The target is a bacterial type II toxin-antitoxin mRNA interferase toxin of the RelE/StbE family.

Target sequence: MAYQVRIAKSATREIRSLDPQVKERIKVKLRWLGDNAEKVIHHRLSGLVLNQKEVFRLRVGDWRVFYLLSHENKEIQVLTVIHRSEAYRSLP

Starting antibody Fv, numbered sequentially along each chain: VH: QVQLQQSGAELSKPGASVKMSCKASGYTFTDDNMHWIKQRPGQGLEWIGYIEPYDGFTEYNQNFKDKATLTADKSSSTAYMELSSLTSEDSAVYYCARLNLIDDYWGQGTTLTVSS VL: DIQLTQSPSSLAVSAGDNVTMSCKSSQSLLGRLTKEDILAWYQQKPGQSPKLLIYWTSKRHSGVPDRFTGSGSGTDFTLTISRVQVEDLAIYYCHQGRGGPTFGGGTKLEIK

Predicted structure:
Amino acid sequence: MAYQVRIAKSATREIRSLDPQVKERIKVKLRWLGDNAEKVIHHRLSGLVLNQKEVFRLRVGDWRVFYLLSHENKEIQVLTVIHRSEAYRSLP
Amino acid sequence: QVQLQQSGAELSKPGASVKMSCKASGYTFTDDNMHWIKQRPGQGLEWIGYIEPYDGFTEYNQNFKDKATLTADKSSSTAYMELSSLTSEDSAVYYCARLNLIDDYWGQGTTLTVSS
Amino acid sequence: DIQLTQSPSSLAVSAGDNVTMSCKSSQSLLGRLTKEDILAWYQQKPGQSPKLLIYWTSKRHSGVPDRFTGSGSGTDFTLTISRVQVEDLAIYYCHQGRGGPTFGGGTKLEIK
Repeated sequence: MAYQVRIAKSATREIRSLDPQVKERIKVKLRWLGDNAEKVIHHRLSGLVLNQKEVFRLRVGDWRVFYLLSHENKEIQVLTVIHRSEAYRSLP
Repeated sequence: QVQLQQSGAELSKPGASVKMSCKASGYTFTDDNMHWIKQRPGQGLEWIGYIEPYDGFTEYNQNFKDKATLTADKSSSTAYMELSSLTSEDSAVYYCARLNLIDDYWGQGTTLTVSS
Repeated sequence: DIQLTQSPSSLAVSAGDNVTMSCKSSQSLLGRLTKEDILAWYQQKPGQSPKLLIYWTSKRHSGVPDRFTGSGSGTDFTLTISRVQVEDLAIYYCHQGRGGPTFGGGTKLEIK
């Protein structure tokens, strides 16, 4: 069952500012993530919980997409998109 | 359960190179960056750089770009740091650390002594 | 680079005293994702690795006594140790993780 991918307001702004080819790669990868959310191994960020939910990371080239996952609601919420050069720790 | 086990103390001569290790356990090695930190006797902590074990990407403090080389072996969950052209100023304790926003873990440190 | 300036560099107090030490950042430490100030306090006892005490300015790490209190916001941060005990003899470092990691110069706490 495909999960609904929701993009936070701040992440929408970040994605809109990206080079068109990078933006398209991220959109394609997010669609794939939503379609396969039940089956994929999600890369959890150790030690980070926001609003009682674990935070996950998706790598797209040199970009990092951070998201929340709800299997109960079949939902993925994208929180932010940042370039790897700005992620000195696993999560800013 | 997270553990970072560093290699033993090193005694080296000026001009030589040394390679030290940091073996990780208790988490998925490729999920987090591995940082290296220097502490000279009686002095504070100085960040050297980090490696992303996932694909080998590195970032260095400018002061260490010509001194340190960071590598990682995913199959053994081990990070390495090589220090080149050793001088007495390289005598220090070197820590590996998994710096996660709320749950930082440090190795026990590797003492390097550089003397004639 | 984000610079962290700690003060005082050292202090000596009697057991049972309250102590306060300061950490000032050259720029904001507000996290992009967490929306918390990404400032930590470490304790380093002689001969040991640094130990995390406080993260995100005021959150105590597991097992840290409640006499250790972190506070502050923006660029000004404080560690307070109430009813100081002999085992608190250490150097205390602030550390920021908002950008490339940096550490303060440390505050050495001695017990008379």

All structures and binding outcomes here are computed predictions, and none has been tested by experiment.

The first design makes the substitution VL I38->L in CDR-L1, which is predicted to improve binding. The isoleucine has no stable contact with the target, whereas leucine rests against its C-terminal P92. Moving the side-chain branch outward probably suits the proline ring better. Elsewhere, VH W47, Y50 and L101 gain contacts with target Y88, R84 and R89, respectively. This design becomes the reference, the best so far, on which new substitutions are made and judged.

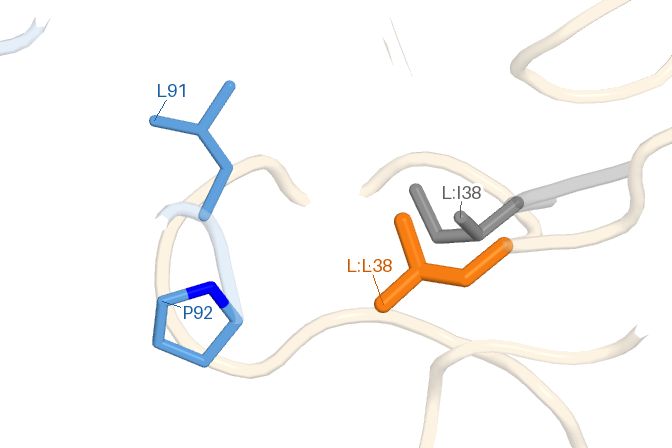
VL I38->L beside target L91 and P92, with the old side chain gray, the new one orange and target residues blue. Dashes in these pictures mark polar contacts in a single prediction; the text counts only contacts that most of the models share.

With VH T30->A, D31->N, Y54->F and F57->L, predicted binding is reduced. The new CDR-H2 residues, F54 and L57, still lie against target R59 and R84. In CDR-H1, however, position 30 loses its backbone hydrogen bond to target R59, and position 31 leaves target H43. The salt bridge from VH D55 to target R84 also goes, although VH E59 forms one instead. Removing an acid near so many arginines may contribute, but no substitution is isolated.

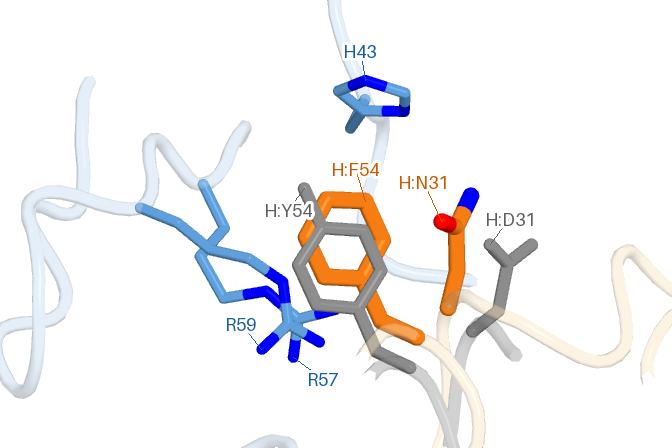
VH D31->N and Y54->F with target H43, R57 and R59.

VH E52->D leaves predicted binding unchanged. The shorter CDR-H2 acid keeps the salt bridges to target R64 and R84 and adds one to R59. Either carboxylate appears to serve this arginine cluster, and the extra pairing brings no evident benefit. The reference keeps glutamate.

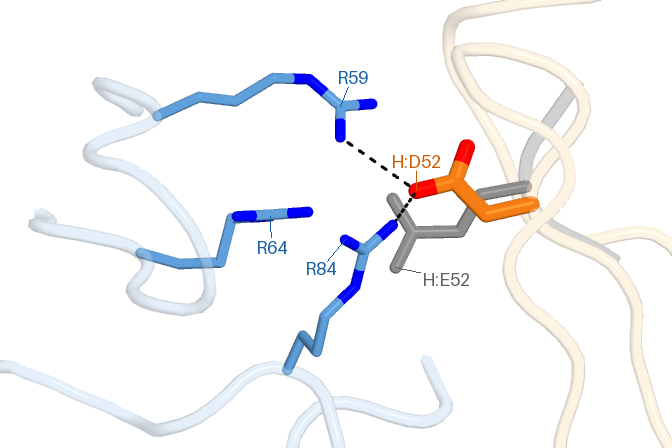
VH E52->D among target R59, R64 and R84.

After VH H35->N in CDR-H1, predicted affinity is about the same. Histidine touches target Y88 and hydrogen bonds to its backbone, while asparagine makes no lasting contact. These interactions seem dispensable, perhaps because VH W47 and Y50 also hold that tyrosine. The substitution is not retained.

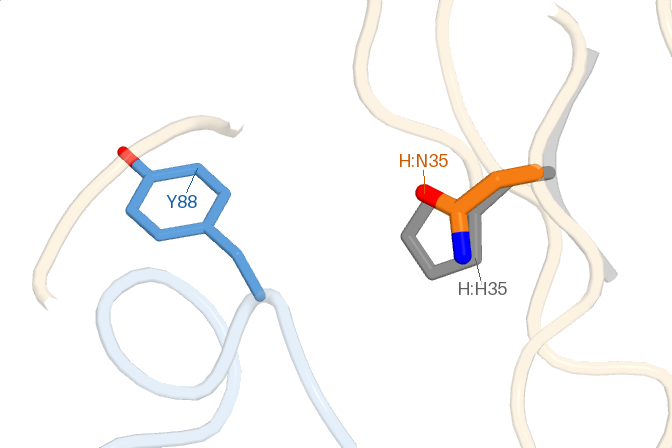
VH H35->N beside target Y88.

The substitution VH T30->E makes no appreciable difference to predicted binding. The backbone hydrogen bond to target R59 disappears, and glutamate only grazes that arginine. An added negative charge does not necessarily find a partner, even near a basic surface. The reference stands.

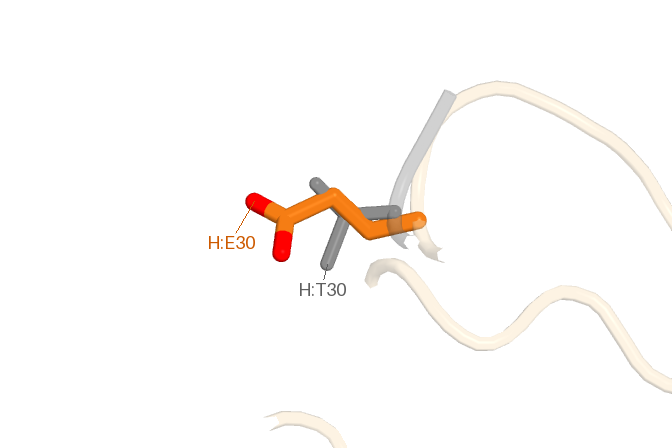
VH T30->E, with no target residue close enough to be drawn.

When VH D31->E, Y50->W and L101->F are combined with VL L38->W, predicted affinity falls. The longer VH E31 gains salt bridges to target R57 and R59 and a hydrogen bond to H43. But VH W50, while still against target Y88, loses the hydrogen bond that tyrosine makes to the R84 backbone. VH F101 gives up contact with target R89, and VL W38 meets target L91 instead of P92. Hydrogen bonds from VH D32 and N33 to target S90 and Y88 also vanish. The bulkier rings may disturb the fit around the target's C-terminal tail enough to outweigh the new charge pairs.

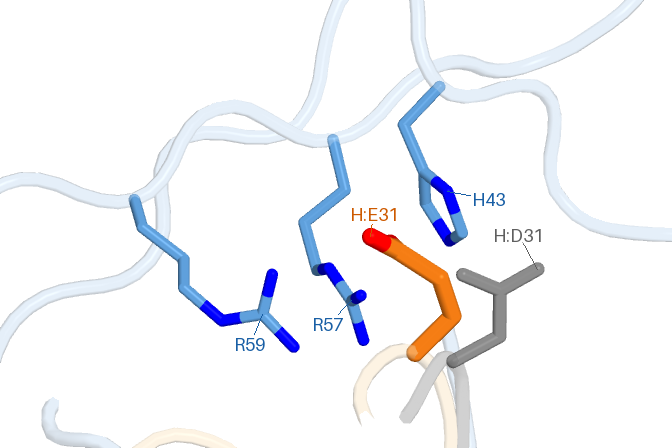
VH D31->E with target H43, R57 and R59.

A design carrying VH N33->G, F57->L and L99->N with VL G100->S is predicted to impair binding severely. In the reference, VH N33 hydrogen bonds to the backbone of target Y88, VH F57 and L99 lie against target R84 and R89, and VL G100 skims target Y88. The variant cannot be placed reliably on the target, so there are no new contacts to explain the loss. Weakening several supports at once is a plausible cause.

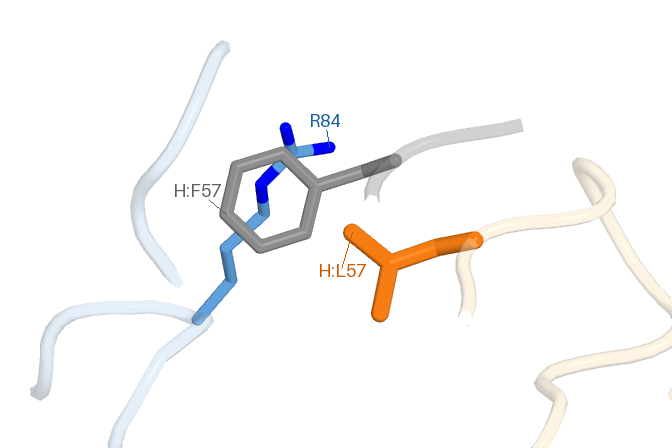
VH F57->L beside target R84.

With VL G97->T alone, the modelled interaction gets weaker. This CDR-L3 glycine lies just within reach of target R89, and threonine makes only glancing contact with Y88, R89 and S90. Meanwhile VH D32 loses its hydrogen bond to target S90, VH I102 leaves target L91, and VL R32 leaves target I82. A branched side chain here probably nudges the tail out of position while offering little in return.

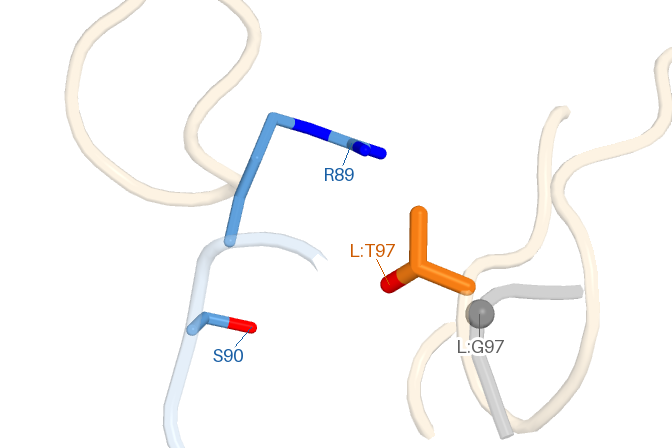
VL G97->T near target R89 and S90.

Predicted affinity is far lower for VH Y54->I, D55->R and L99->A together with VL G99->K. In the reference, these VH residues respectively lean on target R59, form a salt bridge with R84 and support R89, while VL G99 brushes target Y88. No dependable binding mode emerges for the variant. Repulsion is a reasonable inference, since the design removes an acid and brings positive charges to an arginine-rich surface, but lost packing could matter too.

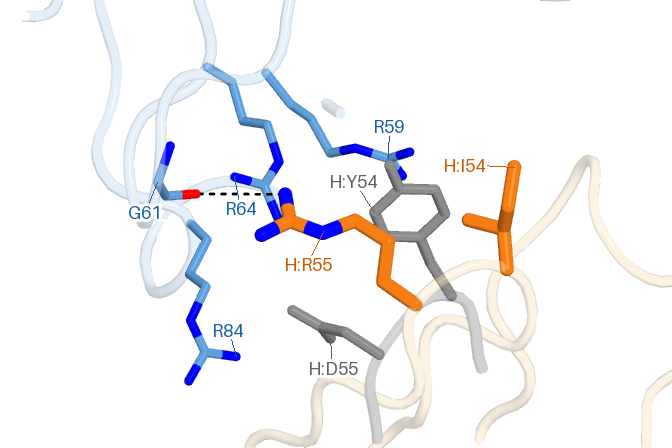
VH D55->R and Y54->I with target R59, G61, R64 and R84.

Combining VH E52->D and I102->E with VL L33->Y and P101->G reduces predicted binding, and the antibody sits differently on the target. VL L33 occupies a largely hydrophobic patch that includes target L48, L50, V55, F66 and L79, whereas tyrosine lies against W63, H83 and E86. VL G101 loses proline's contact with target Y88. VH E102 trades contact with target L91 for a main-chain hydrogen bond to R89, and VH D52 again pairs with the arginine cluster. Because VH E52->D is neutral alone, the lost nonpolar contacts are the likelier cause.

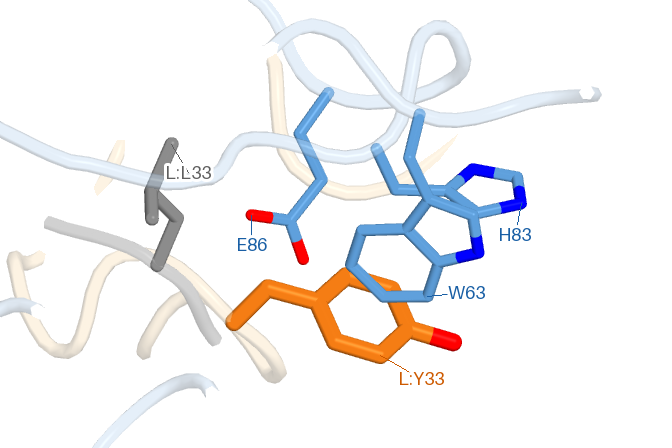
VL L33->Y with target W63, H83 and E86, the old binder superimposed on the new pose.

With VH Y54->H, N100->G, L101->P and I102->V, predicted affinity rises. VH H54 stays against target R59 and adds a hydrogen bond to R84. In CDR-H3, G100 makes a backbone hydrogen bond to target R89, where asparagine has only marginal contacts. VH position 101 shifts from target R89 to L91, and VH position 102 from target L91 to G47. Glycine's flexibility beside proline's rigidity may let the loop follow the tail more closely, though the credit belongs to the whole set.

Elsewhere, hydrogen bonds form from VL Y42 to target R89 and from the VH D31 backbone to target R59, and VL W56 reaches target L91. VH D32 and N33 lose their hydrogen bonds to the tail, and VL R32 leaves target I82. This design becomes the reference.

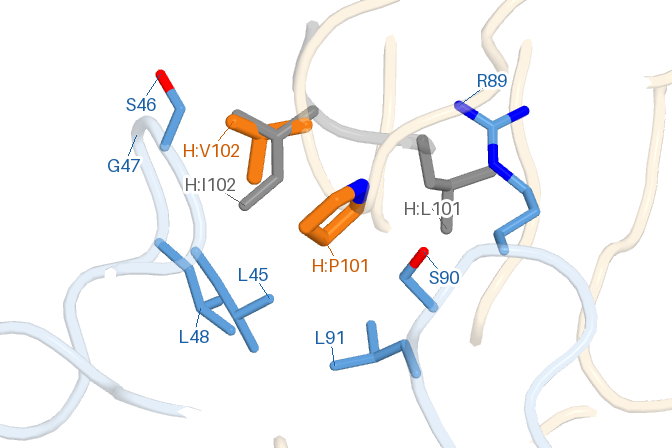
VH L101->P and I102->V with target G47, R89, L91 and their neighbours, the old binder superimposed on the new pose.

VH D104->P in CDR-H3 is predicted to impair binding. Aspartate forms a salt bridge with target R89, while proline has no persistent contact. VH E59 picks up a bridge to that arginine, but VH W47 loses target Y88, and VH D31 and Y50 lose hydrogen bonds to target R59 and R84. Both the missing charge and proline's constraint on the backbone may contribute.

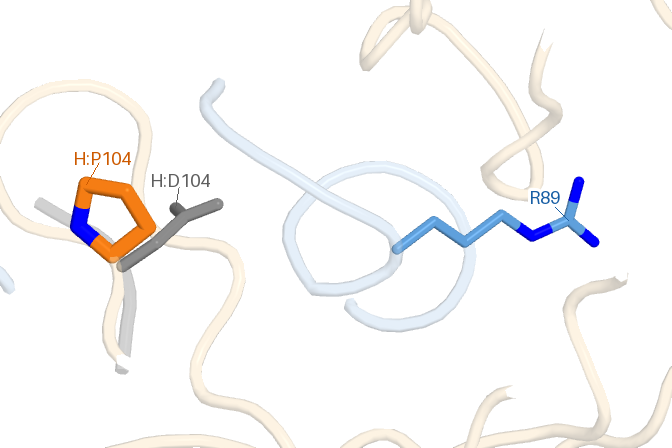
VH D104->P beside target R89.

The modelled interaction gets weaker with VH E59->H, L99->K, P101->Y and V102->D. VH H59 gains a hydrogen bond to target Y88, and VH Y101 leaves target L91 to bond with the backbone of S46, G47 and L48. However, VH D102 retains little of valine's contact with target G47, and VH K99 puts a positive charge beside target R89, where leucine offers a nonpolar surface. VL R32 also loses its salt bridge to target E14. Repulsion and poorer packing probably outweigh the added hydrogen bonds.

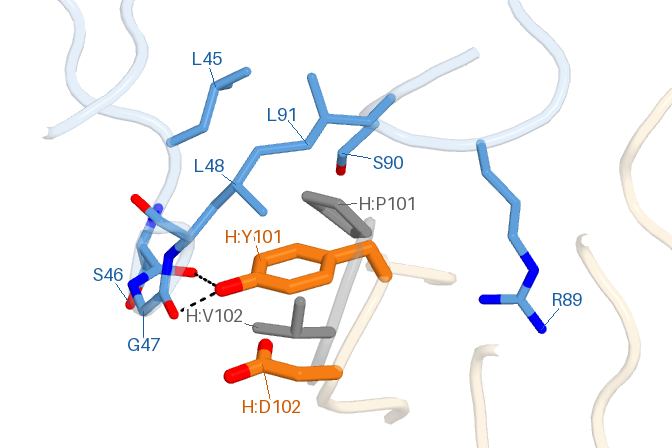
VH P101->Y and V102->D with target L45 to L48 and R89 to L91.

Predicted binding is unchanged by VH E52->D, H54->E and F57->Y with VL G100->L. Both new acids gain salt bridges to target R59, but histidine's hydrogen bond to R84 is lost, as are the links from VH D31 to target R59 and VL W56 to target L91. VH Y57 lies against target R84 as phenylalanine does, and VL L100, like glycine, scarcely reaches target Y88. Gains and losses appear to cancel, and the reference is kept.

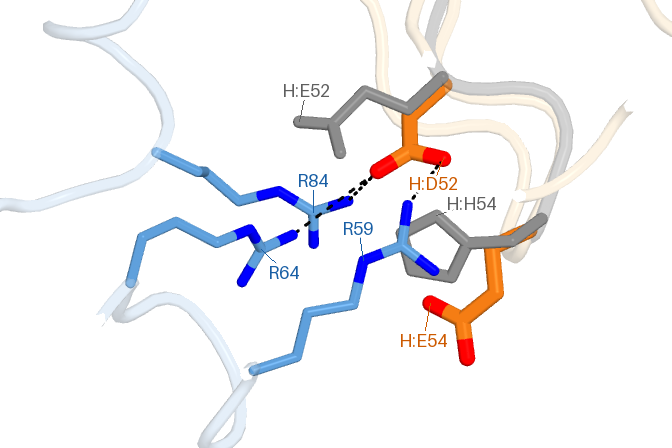
VH E52->D and H54->E among target R59, R64 and R84.

For VH E52->D, H54->A and D55->W with VL G99->V, predicted affinity falls sharply. The substitutions remove the histidine that contacts target R59 and R84 and the aspartate at VH 55 that pairs with R84, and they add bulk near target Y88. The resulting complex is too uncertain for its contacts to be read. Poorer complementarity to the arginines and crowding at CDR-L3 are both possible.

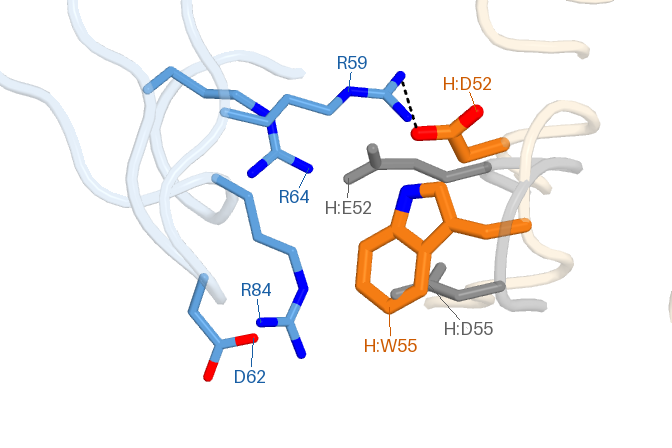
VH E52->D and D55->W with target R59, D62, R64 and R84.

Pairing VH F57->I and L99->F with VL H95->N and G99->S lowers predicted affinity. The VH replacements preserve contact with target R84 and R89, and VL S99 remains at the fringe of target Y88. VL H95, however, both lies against target R89 and hydrogen bonds to it, whereas the smaller asparagine hardly reaches it. That loss may explain the result, along with the broken hydrogen bond from VH Y50 to the target R84 backbone.

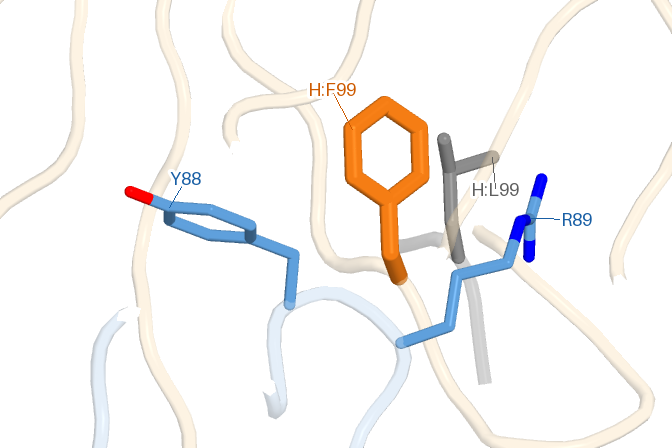
VH L99->F beside target Y88 and R89.

With VH Y50->W and G100->S plus VL L33->G and G97->A, the modelled interaction gets much weaker. VH S100 keeps the backbone hydrogen bond to target R89, and VL A97 gains contact with that arginine. But VL G33 has no side chain to cover target L50, F66 and L79. VH W50 touches target S85, giving up tyrosine's contacts with R84 and Y88. VH W47 also loses target Y88, and VL R32 its bridge to target E14. Loosening the hydrophobic patch and the tyrosine site together could account for so large a drop.

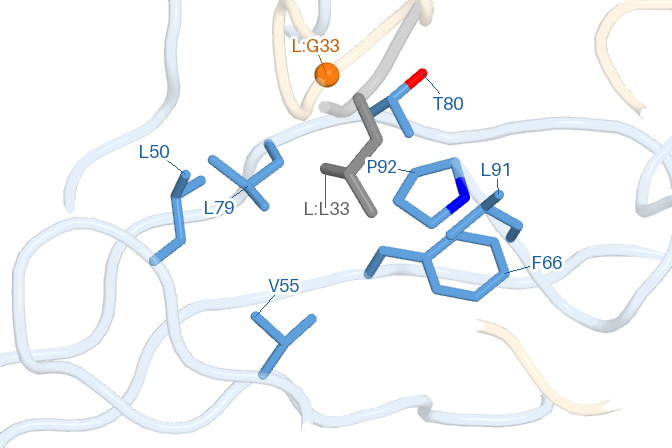
VL L33->G with target L50, V55, F66, L79, T80, L91 and P92.

The best design overall carries VL I38->L and VH Y54->H, N100->G, L101->P and I102->V. Its predicted binding is greatly improved over the start, and its interface is modelled with moderate confidence.

Its sequence is: VH: QVQLQQSGAELSKPGASVKMSCKASGYTFTDDNMHWIKQRPGQGLEWIGYIEPHDGFTEYNQNFKDKATLTADKSSSTAYMELSSLTSEDSAVYYCARLGPVDDYWGQGTTLTVSS VL: DIQLTQSPSSLAVSAGDNVTMSCKSSQSLLGRLTKEDLLAWYQQKPGQSPKLLIYWTSKRHSGVPDRFTGSGSGTDFTLTISRVQVEDLAIYYCHQGRGGPTFGGGTKLEIK

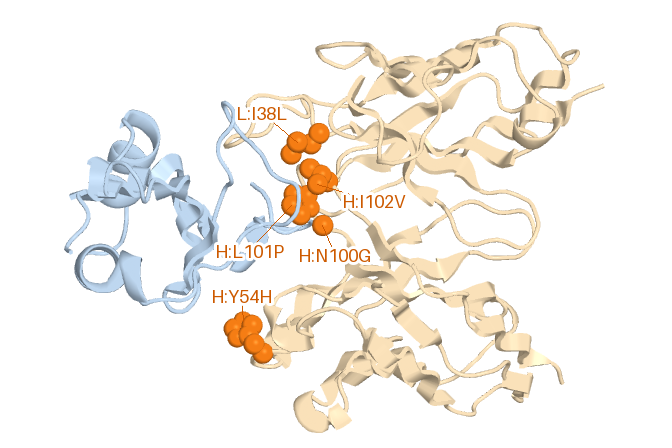
The whole final complex, with the target pale blue, the binder pale orange and side chains that differ from the start as orange spheres.

The predictions favor a binder that fits closely around the target's tail, from Y88 to P92. Target R89 is met by an acid at VH 104, leucine at VH 99, and hydrogen bonds from VL Y42, VL H95 and the VH G100 backbone. Target Y88 rests against the rings of VH W47, VH Y50 and VL P101. Leucine is preferred to isoleucine at VL 38, and glycine to threonine at VL 97. The compact glycine, proline and valine at VH 100 to 102 are favored as a group with VH H54.

Beyond the tail, the models favor leucine at VL 33 for the hydrophobic patch around target L50, F66 and L79. For target R59, R64 and R84, they favor acids at VH 52 and 55, with either acid serving at 52. The evidence for VL 33 and VH 50, 55 and 99 comes only from contacts and combined substitutions. With that caution, the predictions argue against positive charges near the target's arginines, removal of the acids at VH 55 or 104, tryptophan at VH 50, and a much larger or smaller residue at VL 33. Extra salt bridges to target R59 bring no predicted gain in these designs.